# Reading a minibinder interface on a ParB-like protein

The target is a ParB-like nuclease family protein from Kineococcus: MGEIDVVADGEHRYRAALVTADGARSEHVVTSDSELLERVRATEAEEPFLVRRVLEVLLEASENSGNPVPPVVDLRQLDRERPELLPSVPLR

The starting design is a minibinder of 91 residues: SDEEAREAFKISKEAAKILKEFIEKNKGKLSLEIVNILMNMLMFVQNILENLGIKYKGTGVIDEEEADKIVKEIAELLSELVKMRRKLKAQ

Predicted structure:
């Protein structure tokens, strides 16, 4: 699996750079919110770890399918579409 | 290379220690701007440690147990900074 770099870019907002195993680079915006954090039992301090773990899942799926990770990842929307995903990731 | 990984790990340990000491020394004196900068610096160190852990898992090139400990320390420091940020925003 490639590399993931996550930085904060505002309240509940992150920029991420993904590099695949074969070197392809992409940039993304990830958003979250307080209600999502409560539902998945994550603290604000754990939010960057949650973002990273979700991106790990998406990057692996992208490498396997050939479908790119979306340029904008809204964690609340992702949670609606795949309600099992966010609760299942290790936060550390 | 393995040598680059060992150097990155060494630098990451040193950076985490420096950041922890700075935060502890300056509790109660940090501005909102400095708190945000420190959070991003801690996330930068986390990025290096996590990426090294993935790439060198099971190889013995880095001390994985020590890396996990440092990541946990980063999480604790982030928790403290979040508390400071909440207090500063309430002003």
């Amino acid at each position: 699996m490639g590399e993931i770099d996550v930085v904060a870019d505002g309240e509940h907002r992150y920029r991420a750079a993904l590099v695949t195993a074969d070197g392809a680079r992409s940039e993304h915006v990830v958003t979250s919110d307080s209600e999502l954090l409560e539902r998945v039992r994550a603290t604000e301090a754990e939010e960057p770890f949650l973002v990273r773990r979700v991106l790990e899942v998406l990057l692996e799926a992208s490498e396997n399918s050939g479908n790119p990770v979306p340029p904008v990842v809204d964690l609340r929307q992702l949670d609606r579409e795949r309600p099992e995903l966010l609760p299942s990731v290790p936060l550390r | 290379s393995d040598e680059e990984a060992r150097e990155a790990f060494k630098i990451s340990k040193e950076a985490a220690k420096i950041l922890k000491e700075f935060i502890e020394k300056n509790k109660g004196k940090l501005s909102l701007e400095i708190v945000n900068i420190l959070m991003n610096m801690l996330m930068f160190v986390q990025n290096i440690l996590e990426n090294l852990g993935i790439k060198y898992k099971g190889t013995g090139v880095i001390d994985e147990e020590e890396a996990d400990k440092i990541v946990k320390e980063i999480a604790e420091l982030l928790s403290e900074l979040v508390k400071m940020r909440r207090k500063l925003k309430a002003q």

The target's site has a strand side, made of E3 through A8 and Y14, and a helical side, where the nonpolar A45, P48 and F49 lie among the charged E44, R52, R53 and E56. Its loops contribute M1, E11 and R92. Every structure and binding effect described here is computed, with none measured in an experiment.

## K72->D

What happens when a positive charge on the binder's helix 3 turns negative? The variant is predicted to bind far more tightly. The starting design has no reliable placement on the target, whereas D72 forms a salt bridge with target R92, which lysine probably repelled. This variant becomes the working design, the base for further mutations.

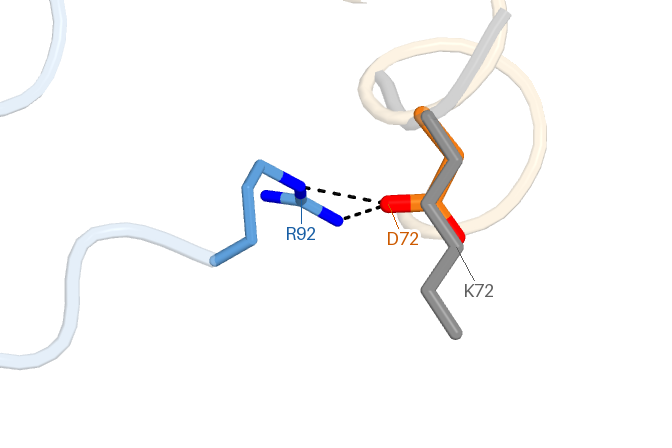
K72->D beside target R92, with the old side chain gray, the new one orange and the target blue. Here and below, any dashes link polar atoms that lie close in one sampled model; the description keeps to bonds found in a majority of the models.

## Q46->R

Can arginine replace this glutamine on helix 2? Predicted binding is far weaker. Q46 rests against target F49, and with arginine the binder finds no dependable position. Extra length or charge may be the cause, and Q46 stays.

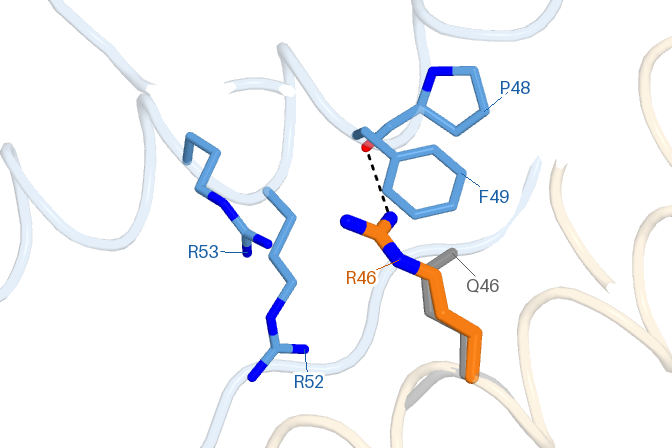
Q46->R with target P48, F49, R52 and R53.

## D72->H

How does histidine fare at binder position 72? It is predicted to bind more weakly. The salt bridge with target R92 disappears, and no lasting contact replaces it. Aspartate stays, and its lead over both histidine and lysine suggests that negative charge matters here.

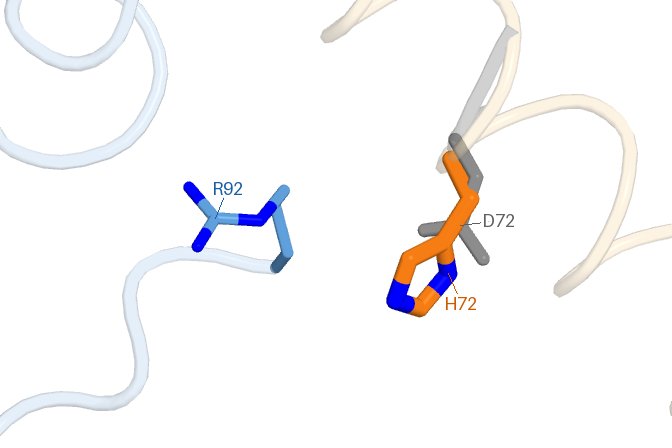
D72->H beside target R92.

## E50->W/N51->V/I54->W/K89->N

What if helix 2 takes two tryptophans and a valine while helix 3 loses a lysine? The variant is predicted to bind far more weakly and is set aside. In the working design, E50 pairs with target R53, N51 hydrogen-bonds to the target's strand, I54 leans on target M1 and K89 grazes target E11. The variant has no clear placement, and no single mutation can be blamed.

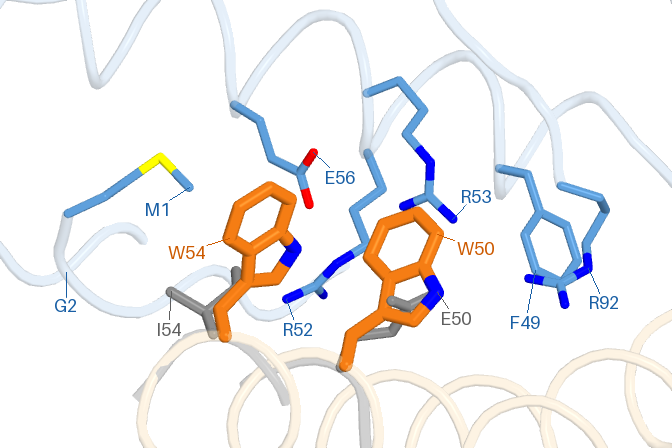
E50->W/I54->W overlaid on the earlier pose, near target M1, R52, R53 and E56.

## N47->Q

Does one extra methylene on helix 2 matter? Here it makes predicted binding far weaker. N47 lies against target D5 and hydrogen-bonds to the target's V6 backbone and R52. Glutamine keeps the amide but likely carries it past those partners, leaving the complex uncertain. N47 is retained.

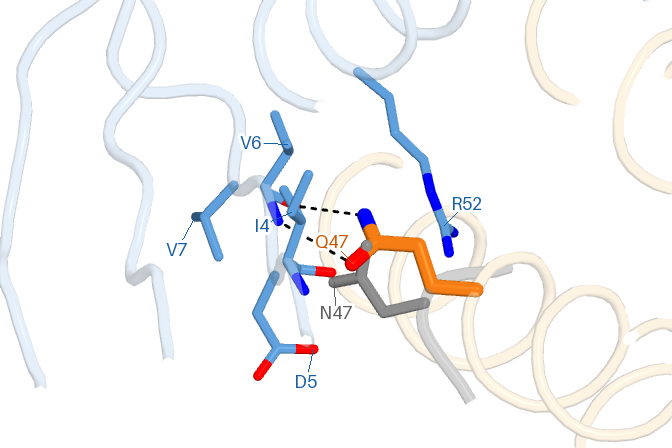
N47->Q with target I4 through V7 and R52.

## D68->A

What does removing this acid from helix 3 do? The variant is predicted to bind about as tightly as before. Neither side chain keeps up a contact with the target, which probably explains the indifference. The working design keeps D68.

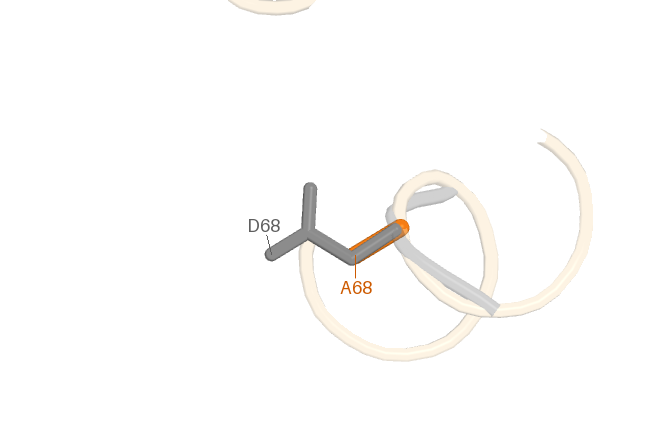
D68->A, with no target residue near enough to draw.

## N40->F/Q46->A/N51->R/R85->K

How about replacing three amides on helix 2 and an arginine on helix 3? The combination is predicted to bind far more weakly and is dropped. Beforehand, N40 hydrogen-bonds to the target's A8 backbone, R85 pairs with target E44, and Q46 and N51 also touch the site. Afterwards no binding arrangement is trustworthy, so the individual costs are unknown.

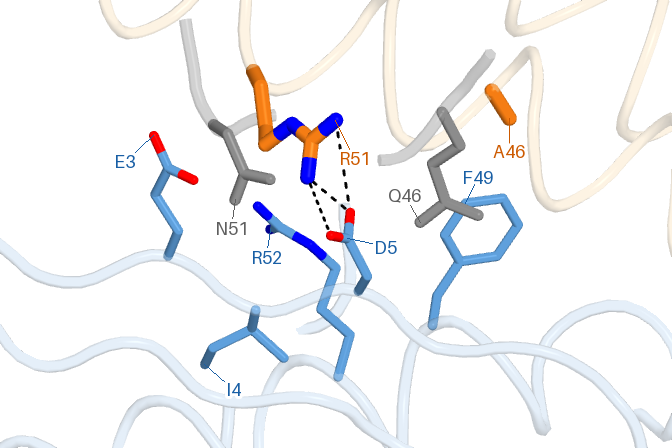
Q46->A/N51->R with target E3, I4, D5, F49 and R52.

## F44->K

What comes of trading an aromatic ring on helix 2 for lysine? This variant is predicted to bind more tightly. F44 has no consistent partner, while K44 settles against target V7. Lysine's flexible hydrocarbon stem may reach a surface the rigid ring misses, while its charged tip can stay in water. K44 joins D72 in the working design.

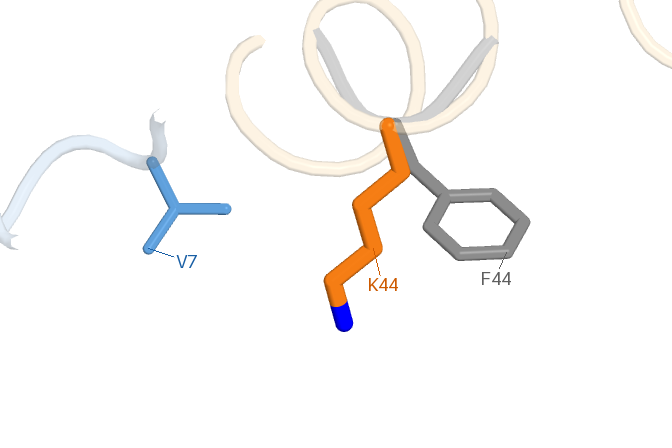
F44->K beside target V7.

## M43->R

Can the neighboring methionine take a positive charge too? The variant is predicted to bind far more weakly. M43 nestles among target V6, V7, Y14 and P48, and arginine yields no convincing complex. Burying a charge in this largely nonpolar patch is probably costly, so M43 stays.

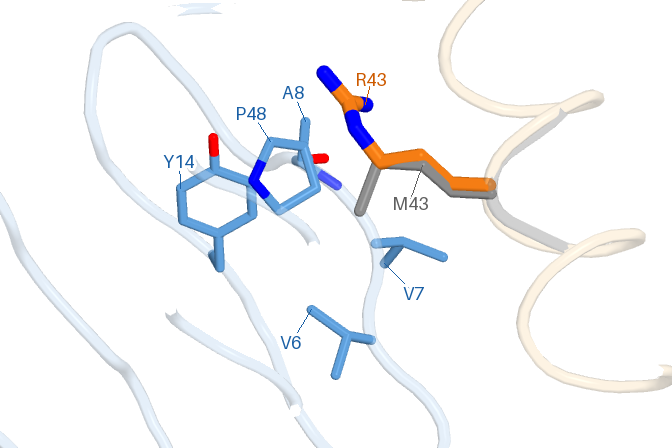
M43->R overlaid on the earlier pose, among target V6, V7, Y14 and P48.

## M43->H/N47->Y/E50->G/L78->F

What do three rings and a glycine do across helices 2 and 3? They make predicted binding far weaker, and none is kept. The original M43, N47 and E50 supply packing, hydrogen bonds and a salt bridge, while L78 only brushes target A45 and F49. The variant cannot be placed reliably, perhaps because several interactions are disturbed at once.

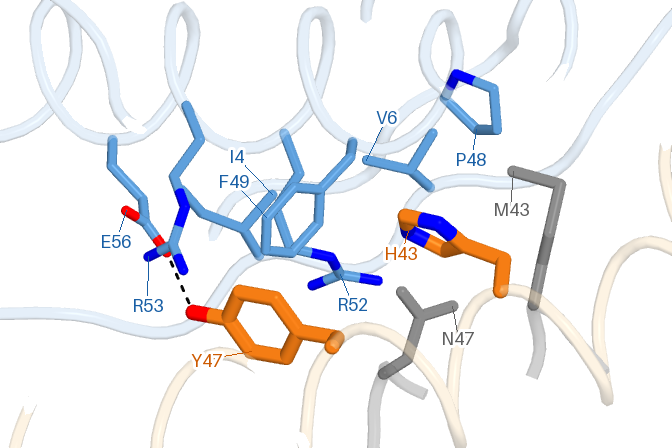
M43->H/N47->Y with target V6, P48, F49 and R52.

## N51->R

How does arginine at binder position 51 behave on its own? It is predicted to bind far more weakly. From helix 2, N51 touches target E3 and hydrogen-bonds to the target's I4 backbone, D5 and R52. Arginine leaves the placement unresolved, plausibly because it is too long for that network and brings like charge toward target R52. N51 remains.

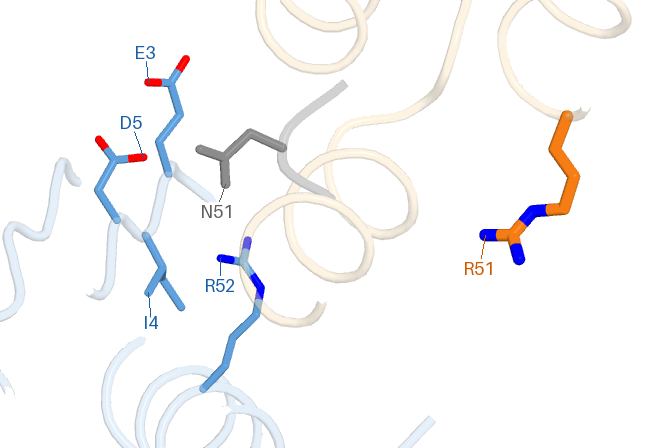
N51->R overlaid on the earlier pose, with target E3, I4, D5 and R52.

## V82->R

Would helix 3 prefer arginine to this valine? The variant is predicted to bind far more weakly. V82 sits against target E44 and A45. Although arginine could in principle pair with the glutamate, no credible complex emerges, suggesting too little room. Valine stays.

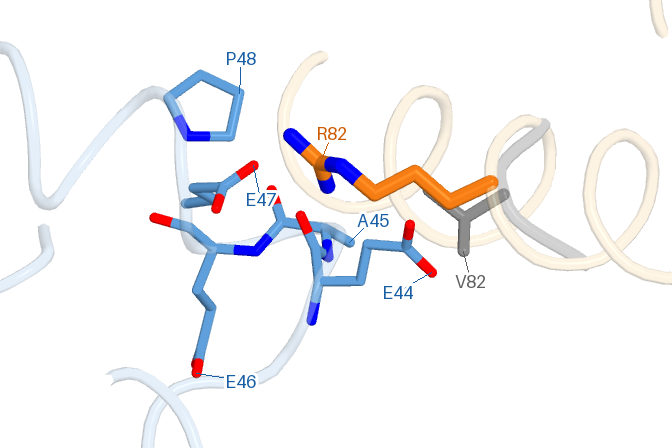
V82->R overlaid on the earlier pose, beside target E44 through P48.

## N40->E/E50->D/N51->L/R85->F

What if two positions receive new acids and two become hydrophobic? Predicted binding is far weaker, and the working design stands. Leucine cannot make N51's side-chain hydrogen bonds, and phenylalanine cannot form R85's salt bridge. The acids may also disturb the links to target A8 and R53, but the variant's structure is too uncertain to tell.

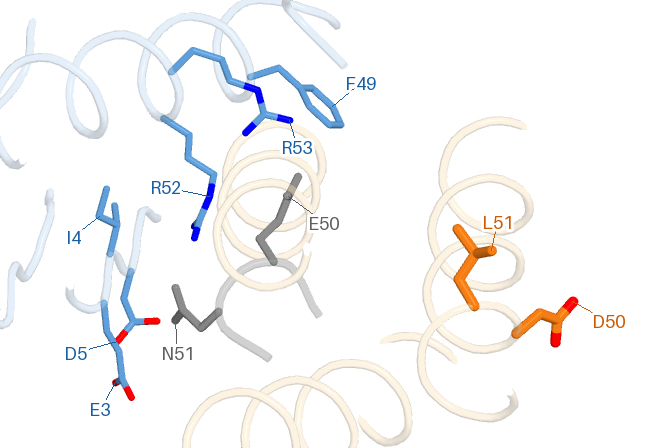
E50->D/N51->L overlaid on the earlier pose, with target I4, D5, R52 and R53.

## Q46->R with K44 present

Does arginine at position 46 fare differently now that the binder carries K44? Again it is predicted to bind far more weakly, so Q46 stays. This time the contacts are readable: R46 keeps glutamine's contact with target F49, touches target R52 and hydrogen-bonds to the target's P48 backbone. However, binder N47 loses its hydrogen bond to target R52. The added contacts may come at the expense of a more valuable one.

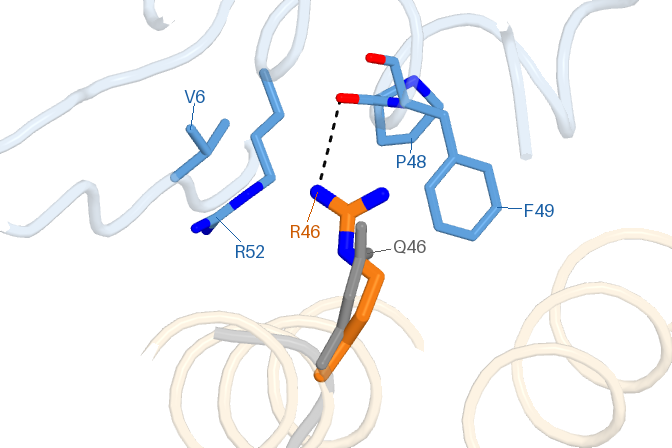
Q46->R with target V6, P48, F49 and R52.

## M43->W

Does a larger hydrophobic residue suit binder position 43? Tryptophan is predicted to bind far more weakly. Methionine's fit against target V6, V7, Y14 and P48 gives way to an ill-defined complex. Taken with the arginine trial, this suggests that the patch selects for both shape and nonpolar character. M43 is kept.

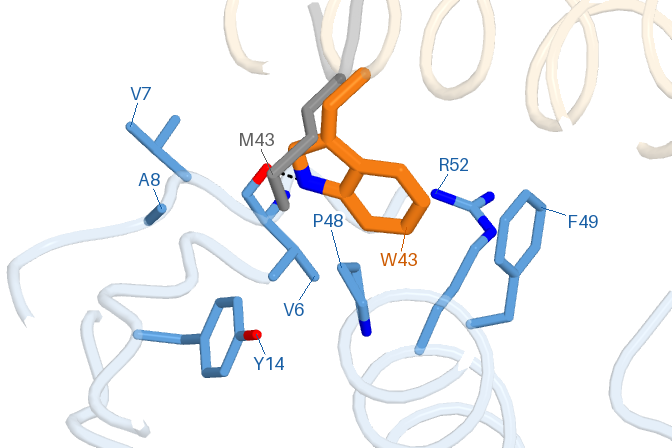
M43->W among target V6, V7, Y14 and P48.

## N40->Y/Q46->R/D72->K/V82->R

What follows from adding a tyrosine and three basic residues? The variant is predicted to bind far more weakly and is discarded. The original residues contact target A8, F49, R92 and the E44/A45 pair, respectively, while their replacements give no settled arrangement. Each basic residue has already fared poorly, so this says little about tyrosine.

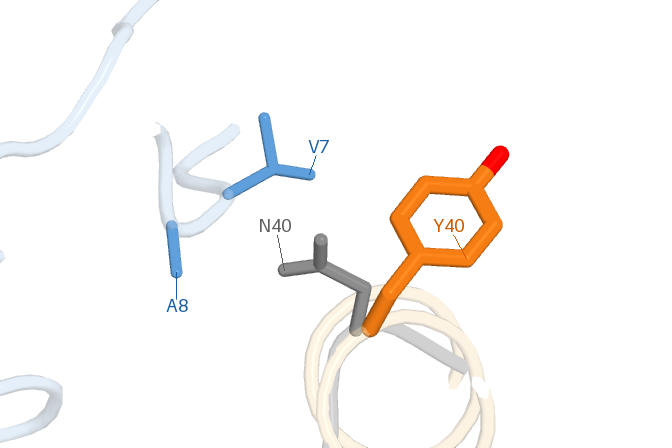
N40->Y overlaid on the earlier pose, beside target V7 and A8.

## Q46->R/N47->E/N51->R/A75->K

Can charges stand in for three amides on helix 2 and an alanine on helix 3? Together they are predicted to bind far more weakly, and none carries forward. Q46 and A75 normally flank target F49, while N47 and N51 hydrogen-bond to the target's strand. The variant lacks a reliable placement, possibly because longer, charged side chains crowd both regions.

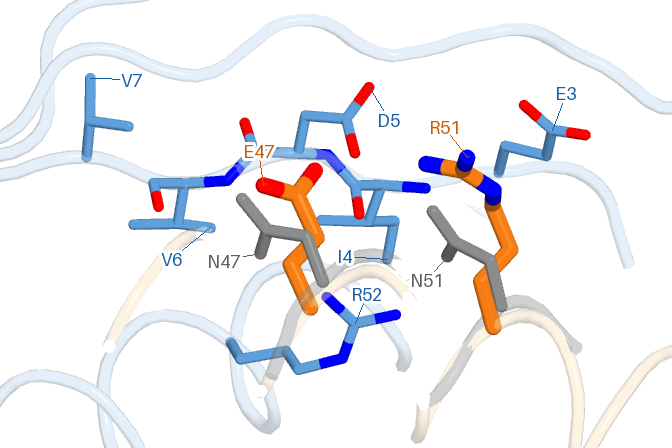
N47->E/N51->R overlaid on the earlier pose, with target E3 through V7 and R52.

## I34->E/Q46->H/S79->A/R86->K

What about glutamate and histidine on helix 2, with alanine and lysine on helix 3? This variant is predicted to bind far more tightly and becomes the working design. H46 preserves the contact with target F49, against which binder L78 now packs as binder V71 lets go. Position 34 still has no steady partner, position 79 still skims target A45, and K86 only grazes target E44, where R86 made a salt bridge.

Better packing around target F49 or alanine's preference for helices might help, but the contacts do not explain so large a gain, and no one mutation can take the credit.

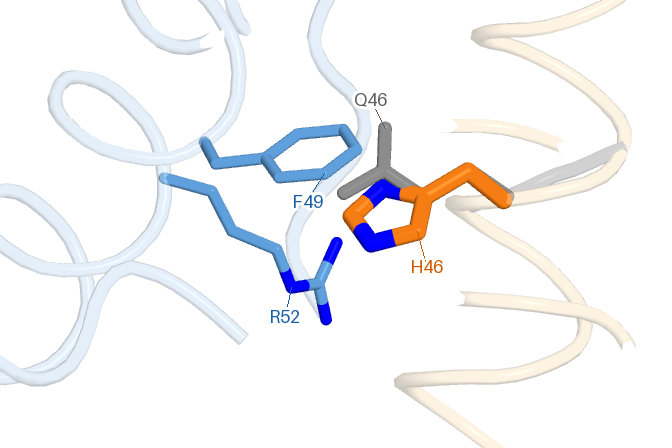
Q46->H beside target F49 and R52.

## What this target wants from a binder

The best design overall carries I34->E/F44->K/Q46->H/K72->D/S79->A/R86->K. It has a confidently modelled interface and is predicted to bind far more tightly than the start.

Its sequence is: SDEEAREAFKISKEAAKILKEFIEKNKGKLSLEEVNILMNMLMKVHNILENLGIKYKGTGVIDEEEADKIVDEIAELLAELVKMRKKLKAQ

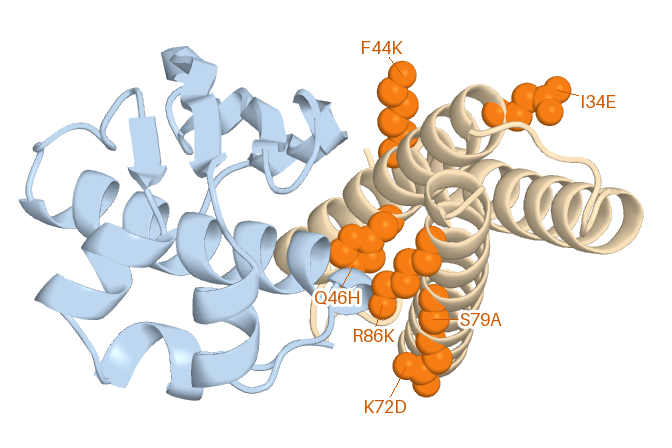
The final complex, with the target pale blue, the binder pale orange and side chains that differ from the start as orange spheres.

On binder helix 2, the predictions favor short amides at positions 40, 47 and 51 that hydrogen-bond to the target's strand backbone, with direct support from single mutations at 47 and 51. They also favor flexible, nonpolar M43 in the patch around target Y14, and K44 against target V7. Binder E50 pairs with target R53 and I54 covers target M1, though neither is tested alone.

Around target F49, the favored design places H46 together with helix 3's A75 and L78. That helix does best with an acid at 72 facing target R92 and a compact residue at 82, while its R85 and K89 pair with target E44 and E11.

The predictions argue against lengthening the side chains at binder positions 47 and 51, putting charge or a bulky ring at 43, placing arginine at 46 or 82, and giving up the negative charge at 72.